A protein surface that mixes positive charges, negative charges and greasy side chains poses a problem of placement: a binder must bring the matching chemistry to each patch without disturbing the next. The site here was such a surface, on a plasmid stabilization system protein from Methanomicrobiales.

Target sequence: MPYEILIPRHVERQIRKIPKKTVSRILDDLEGFADCPDYQRYDVRRIVGSPKTAPRYRMRSGNYRVIFFILHDRLVIEVISIRRKKTGMEY

The starting binder was a helical minibinder of 87 residues: MSEKERKQDQLYEIMESVYESPDPEAQAEASLDLITATVGPREFLDFARVEKEFSARLYRRDEEARREVDAALDALIEVAERAVAAQ

Folding the sequences together gives this model.
Amino acid sequence: MPYEILIPRHVERQIRKIPKKTVSRILDDLEGFADCPDYQRYDVRRIVGSPKTAPRYRMRSGNYRVIFFILHDRLVIEVISIRRKKTGMEY
Amino acid sequence: MSEKERKQDQLYEIMESVYESPDPEAQAEASLDLITATVGPREFLDFARVEKEFSARLYRRDEEARREVDAALDALIEVAERAVAAQ
């Protein structure tokens, strides 16, 4: 059973500011990770300093970072935010 | 803010008011005057159809959110279609 990917309203609002073609590419990467949670393959890492009881993860996709929870018991990836990389980027 | 960006923000605000409503059909009907004042029913209908296709991609792995957004966009499409037919 594949993981669900939950995109809350506040994340949907962030997505509106991103070109639709770029969003599609980010979603392809996220769905790929959801289908096969291979951290190295999809450049997924636990965020340093996140609580051990509620760890947060970051996936890099192009110039964006997707921040999310992984709820293994429910087979859910819950997106927290999608943010543009700060380093190496022009405004 | 550009005029295009302002219009786009207004279109999304209309869409959002409907899917946050407990009665999407009633809210969509109540939105007709604003739709007309913003871009008109034809342009809004085109926007809503594009957004419905995009939301299908966006919520492909979230059936509950997909269902909620589809209901809202279907209500808005129906209102806009009737308004276009009445022109």
């Amino acid at each position: 059973m594949p993981y669900e990917i939950l995109i809350p309203r506040h994340v949907e609002r962030q997505i509106r500011k991103i070109p639709k073609k770029t969003v599609s590419r980010i979603l392809d990467d996220l769905e790929g990770f959801a289908d096969c949670p291979d951290y190295q393959r999809y450049d997924v890492r636990r965020i340093v300093g996140s609580p051990k009881t509620a760890p947060r993860y970051r996936m890099r996709s192009g110039n964006y970072r997707v921040i999310f929870f992984i709820l293994h018991d429910r087979l859910v990836i819950e997106v927290i935010s999608i943010r543009r990389k700060k380093t190496g980027m022009e405004y | 803010m550009s005029e295009k960006e302002r219009k786009q923000d207004q279109l999304y605000e209309i869409m959002e008011s409907v899917y946050e409503s407990p009665d999407p059909e009633a809210q969509a009907e109540a939105s007709l005057d604003l739709i007309t004042a913003t871009v008109g029913p034809r342009e809004f209908l085109d926007f809503a159809r594009v957004e419905k296709e995009f939301s299908a991609r966006l919520y492909r792995r979230d059936e509950e959110a997909r269902r909620e957004v589809d209901a809202a966009l279907d209500a808005l499409i129906e209102v806009a279609e009737r308004a276009v037919a009445a022109q």

Nothing was measured in a laboratory; every structure was computed, and every effect was judged from a prediction of the interface.

In the starting model, the binder's helix 1 faced the target's basic R9, R13, R16 and K20, with target E12 among them. Binder helix 3 lay across the target's nonpolar I7, I15, V23 and L27. The end of that helix and the following loop met the target's acidic D28, E31 and D35 and its strand from E4 to L6. Each mutant carried one or more replacements in the binder and was compared with the template, the best design up to that point.

Predicted binding after M15L+E51F was far weaker. Binder M15 had only grazed target E12 and R16, whereas E51 had formed a salt bridge with target K20. Phenylalanine could not supply that charge, a plausible cost, but the mutant had no reliable docked model and neither replacement was tested alone.

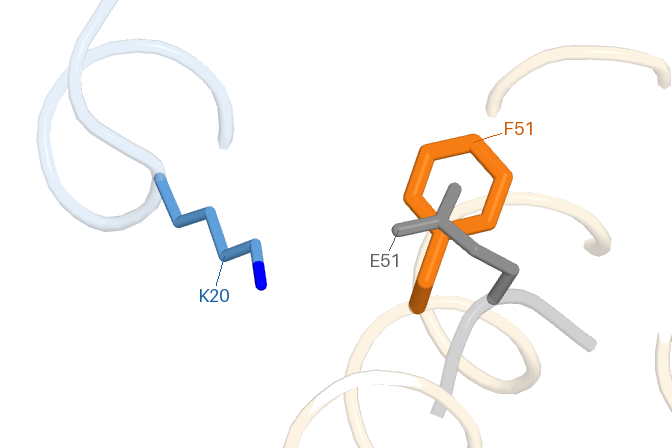
E51F beside target K20, with the old side chain in gray, the new one in orange and target residues in blue. The close-ups each come from a single predicted structure, whose polar contacts are dashed; some don't hold up in repeat predictions, and the text doesn't count them.

Once E43A+R61H+E63P was made, the modelled interaction was strengthened, and this mutant became the template. Binder positions 43 and 63 made no steady contact before or after. Histidine at loop position 61 still packed on target E4 and hydrogen-bonded to the backbone of I5, but gave up arginine's packing on target E31 and salt bridge to D35. The contacts did not explain the gain, and no single replacement could be credited.

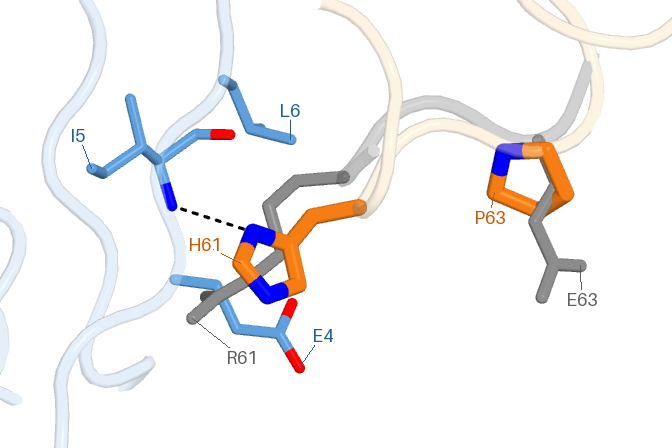
R61H and E63P near target E4, I5 and L6, with the old binder laid onto the new pose.

In the R57Q+R60K mutant, predicted recognition was far poorer than in the template. Binder R57, on helix 3, had hydrogen-bonded to target S24, packed on L27 and paired with D28 and E31, while R60 in the loop also paired with target E31. No dependable pose remained. Losing one positive charge and shortening the other probably left this acidic patch poorly matched.

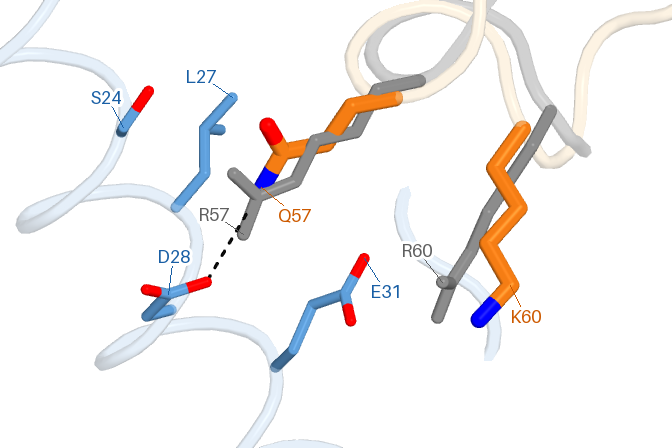
R57Q and R60K with target S24, L27, D28 and E31.

Against the template, Y19Q+F54I+L58T was computed to be much weaker. Glutamine lost binder Y19's packing on target R9. On helix 3, F54 had covered target I15, K20 and V23, but isoleucine reached only V23, and threonine at 58 let go of target I15 and L27. Together the smaller side chains probably buried too little nonpolar surface.

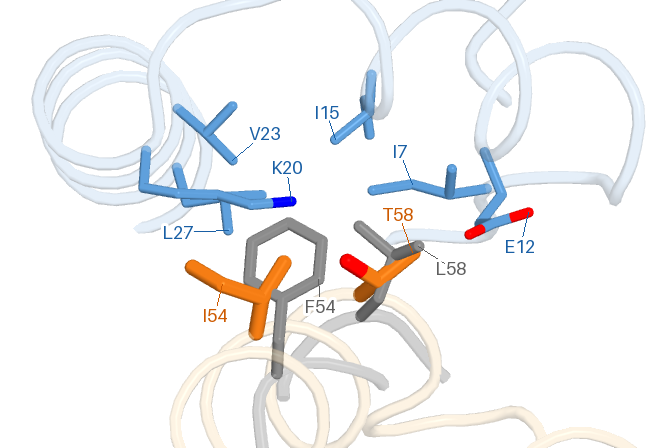
L58T and F54I with target I7, E12, I15, K20, V23 and L27.

Binding after M15R+R60P was predicted to be much weaker. The arginine on binder helix 1 gained a salt bridge to target E12, but sat close to the like charges of target R9 and R16. Proline at 60 gave up the bridge to target E31 and merely brushed I5. Either change could have outweighed the new ion pair.

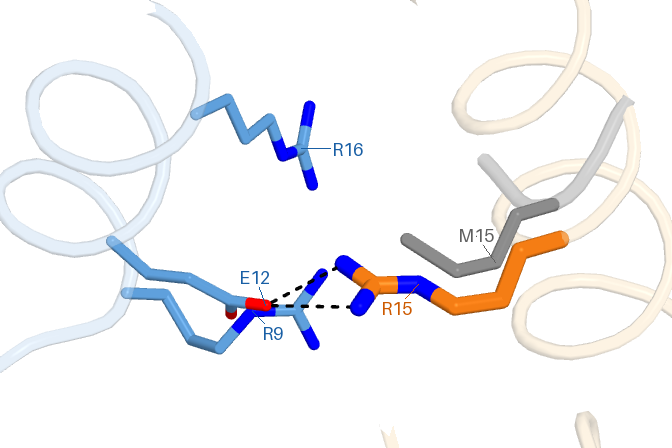
M15R among target R9, E12 and R16.

With Y12Q+R60K in place, the predicted interaction was severely undermined. Binder Y12 had packed on target R16 and hydrogen-bonded to K20, and R60 had paired with target E31. Glutamine lacks a flat ring to lay against arginine, and lysine offers fewer hydrogen-bond donors than arginine. With no trustworthy pose, their shares of the loss stayed unknown.

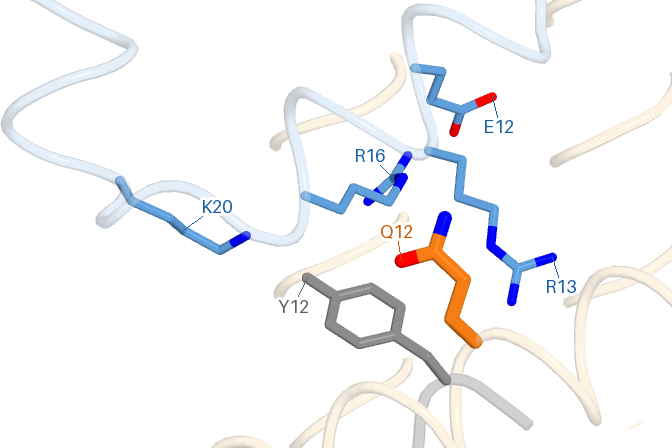
Y12Q with target E12, R13, R16 and K20.

In the E16K mutant, modelled recognition was far poorer. Binder E16, on helix 1, had formed salt bridges with target R9, R13 and R16. Lysine lost them and placed a positive charge near target R13. As this replacement came alone, it gave good reason to infer that the arginine cluster favored an acidic partner.

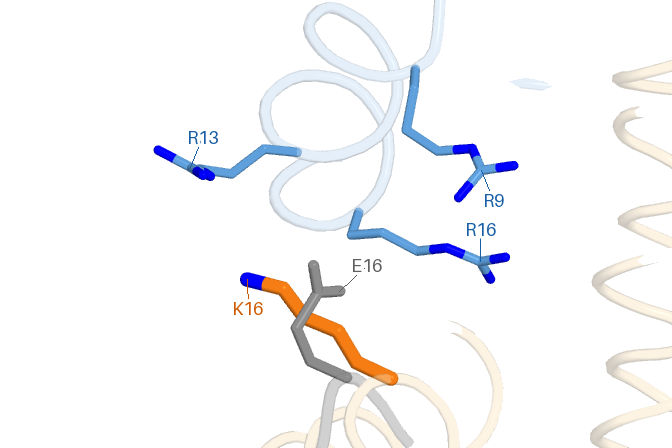
E16K facing target R9, R13 and R16.

Relative to the template, V50D+E51Y+Y59E was predicted to be far weaker. On helix 3, V50 had packed on target K20, E51 had paired with that lysine, and Y59 had packed on target R9 and E12. A glutamate at 59 might have been repelled by target E12, but the mutant could not be docked with confidence, so this remained conjecture.

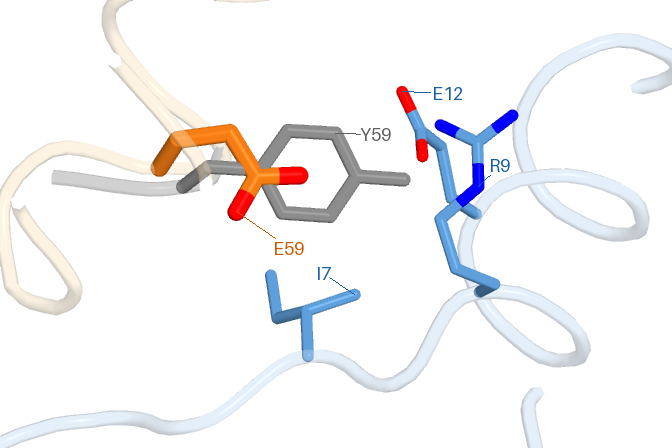
Y59E with target I7, R9 and E12.

Computed binding after E16P was much weaker. Proline packed on target R13 but could form none of glutamate's salt bridges, and binder Y12 lost its hold on target R16 and K20. Proline also lacks the amide hydrogen that a helix needs, so distortion of helix 1 may have added to the loss of charge.

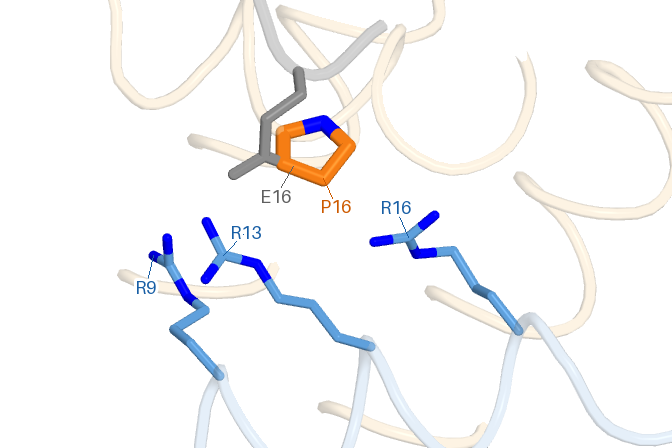
E16P with target R9, R13 and R16.

Once E16D was made, the predicted interaction was strengthened, and the replacement was carried into a new template. Aspartate kept the salt bridges to target R9 and R16, while binder E20 took over the pairing with target R13. The shorter acid may have let the two binder residues share the cluster more comfortably. Unlike lysine and proline, it preserved the negative charge.

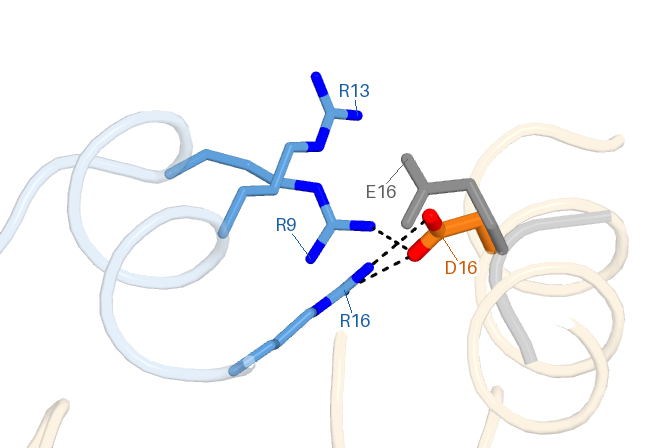
E16D with target R9, R13 and R16.

In the M15V+E51F+H61K mutant, recognition was predicted to be far poorer. Lysine at 61 gained packing on target E31 and a salt bridge to D35. However, valine at 15 made no steady contact, phenylalanine at 51 lost the bridge to target K20, and binder Y12 and V50 also parted from that lysine. This echoed M15L+E51F, although positions 15 and 51 had again changed together.

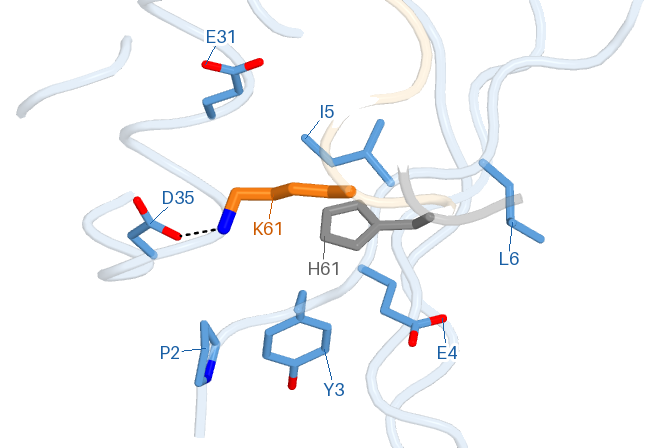
H61K with target P2 through L6, E31 and D35.

Against the template, R57N was far weaker in the prediction. The short, neutral asparagine hardly reached target L27 and lost the hydrogen bond to S24 and the salt bridges to D28 and E31. This mutant isolated binder position 57, and suggested that arginine served through its length, its charge or both.

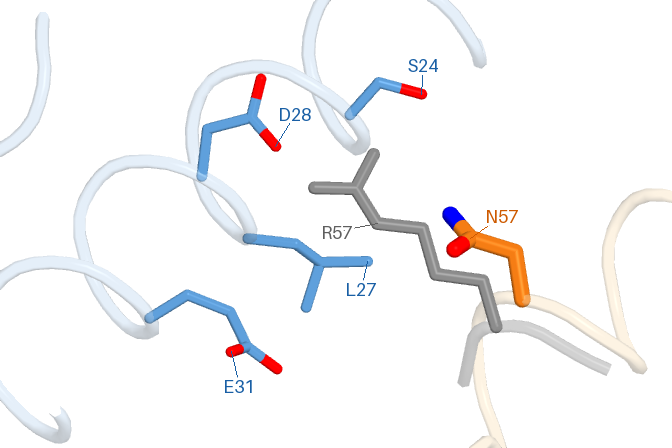
R57N with target S24, L27, D28 and E31.

Predicted binding after A48M+H61R was stronger, and both replacements entered the template. Position 48, on helix 3, made no steady contact with either side chain. The restored R61 hydrogen-bonded to the backbone of target Y3, packed on E4, I5 and E31, paired backbone to backbone with I5 and bridged to D35. Binder R60 also gained target D28. These contacts made arginine an attractive explanation, but an indirect effect of M48 could not be excluded.

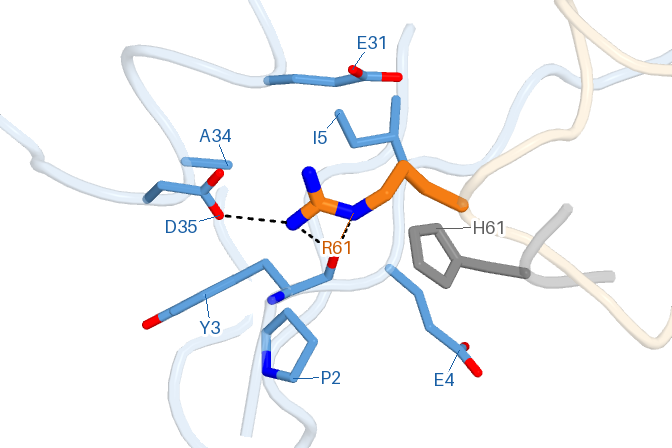
H61R with target P2 through I5, E31, A34 and D35.

Once K7L+Q8K+F54L was made, the modelled interaction was undermined. Binder position 7 stayed clear of the target, while the new lysine at 8 approached the like charge of target K20. Leucine at 54 only skimmed that residue, losing the ring's packing on target I15, K20 and V23. Binder L58 picked up target I15 and L27, apparently without compensating.

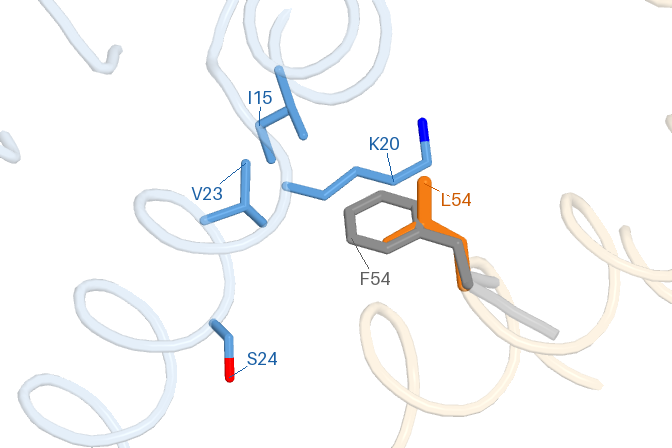
F54L with target I15, K20, V23 and S24.

In the Y19E+F54L mutant, computed recognition was far poorer. Glutamate at 19 traded tyrosine's packing on target R9 for a salt bridge, and leucine again sat loosely over the nonpolar patch. The drop was larger than with the previous F54L mutant, hinting that an ion pair was a poor substitute for the tyrosine ring, though the accompanying replacements differed.

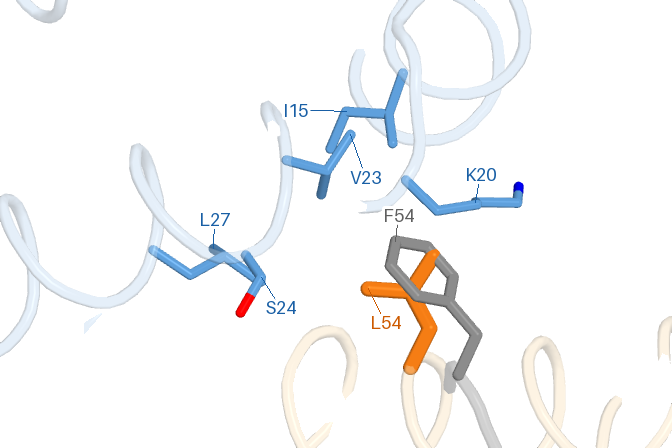
F54L with target I15, K20, V23, S24 and L27.

Compared with the template, R57Y was predicted to be weaker. Tyrosine kept the hydrogen bond to the backbone of target S24 and the packing on L27, and it hydrogen-bonded to D28, but the salt bridges to target D28 and E31 were gone. The loss was milder than with asparagine, suggesting that reach and packing did part of arginine's job and charge did the rest.

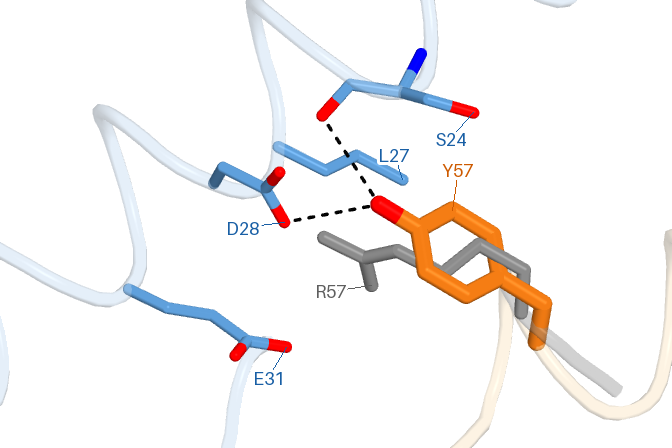
R57Y with target S24, L27, D28 and E31.

Binding after R57K+R61H was expected to be far weaker. Lysine at 57 kept target L27 and D28 but lost S24 and E31, and histidine at 61 lost target Y3, E31 and D35. Since histidine had served in earlier templates, suspicion fell on the lysine, whose compact amino group cannot span neighboring acids as readily as a guanidinium. The replacements were not separated, however.

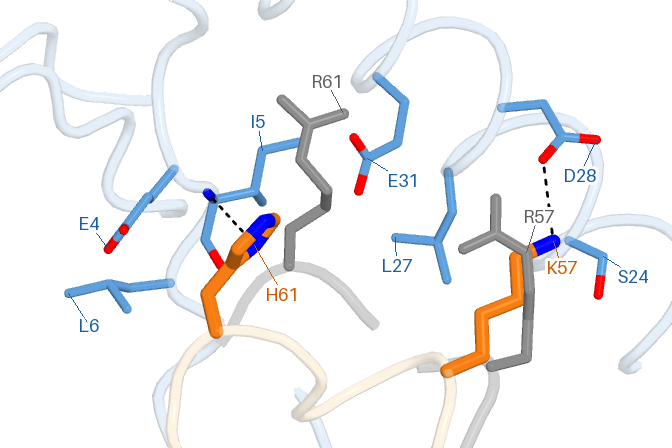
R61H and R57K with target E4, I5, L6, S24, L27, D28 and E31.

With R57D+R60K in place, the predicted interaction was badly undermined. Both binder arginines had paired with target D28 and E31, and the mutant yielded no credible pose. Aspartate would have brought a negative charge toward those acids, making repulsion a likely cause. R60K never appeared alone, so its own cost stayed uncertain.

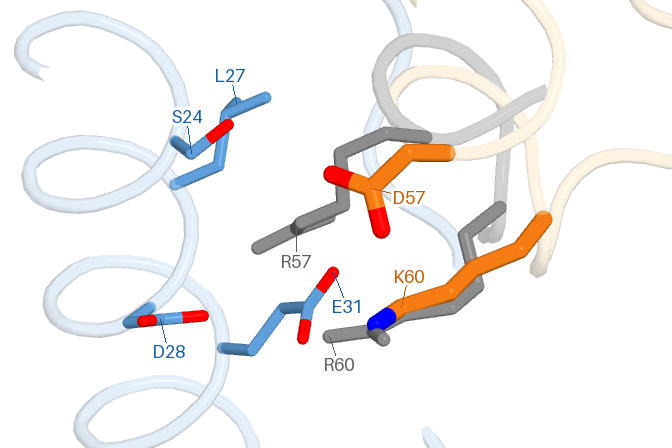
R57D and R60K near target S24, L27, D28 and E31, with the mutant laid onto the earlier design's pose.

In the P63R mutant, predicted recognition was about equal to that of the template, which was retained. At the start of binder helix 4, proline and arginine alike only grazed target E4. An opposite charge nearby seemed to add little when no salt bridge formed.

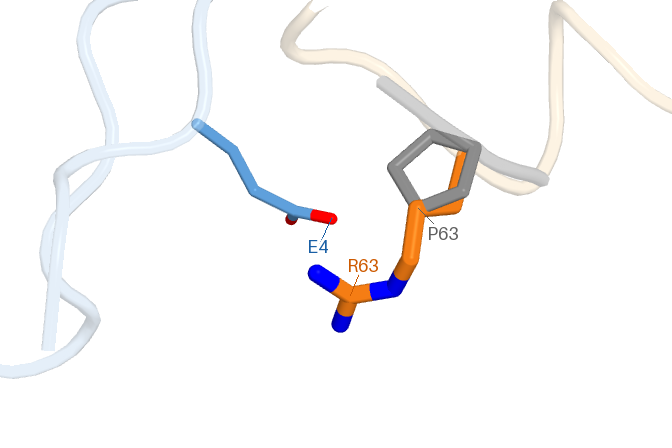
P63R beside target E4.

The best design overall was therefore the template reached with A48M+H61R. It differed from the start by E16D+E43A+A48M+E63P, position 61 having returned to arginine. Its interface was modelled with confidence, and its predicted binding was far better than the starting binder's.

Final sequence: MSEKERKQDQLYEIMDSVYESPDPEAQAEASLDLITATVGPRAFLDFMRVEKEFSARLYRRDPEARREVDAALDALIEVAERAVAAQ

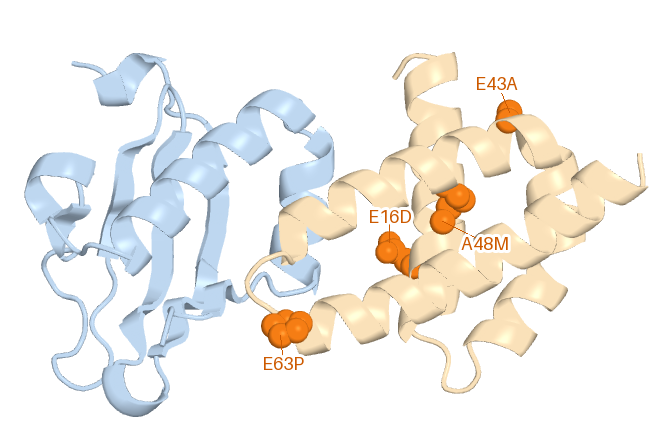
The final complex, with the target in pale blue, the binder in pale orange and the side chains that differ from the start as orange spheres.

For this target, the predictions favored a binder with nonpolar packing flanked by complementary charges. Replacements made alone gave the firmest lessons. Binder position 16 needed an acid facing the target's arginines, with aspartate preferred to glutamate. Position 57 needed arginine, to lie along target L27 and reach both D28 and E31.

The evidence from combined replacements was less direct. It favored the large ring of binder F54 over target I15, K20 and V23, with L58 against target I7, and the rings of binder Y12 and Y19 against target R16 and R9. It also supported keeping binder V50 and E51 at target K20, binder R60 at target D28 and E31, and binder R61 along the target's strand and at D35, although histidine was tolerated there. Position 63 accepted proline or arginine.

The predictions argued against lysine or proline at position 16, positive charges near the target's basic residues, smaller side chains over its nonpolar patch, and shorter, neutral or acidic substitutes for the arginines facing target D28 and E31.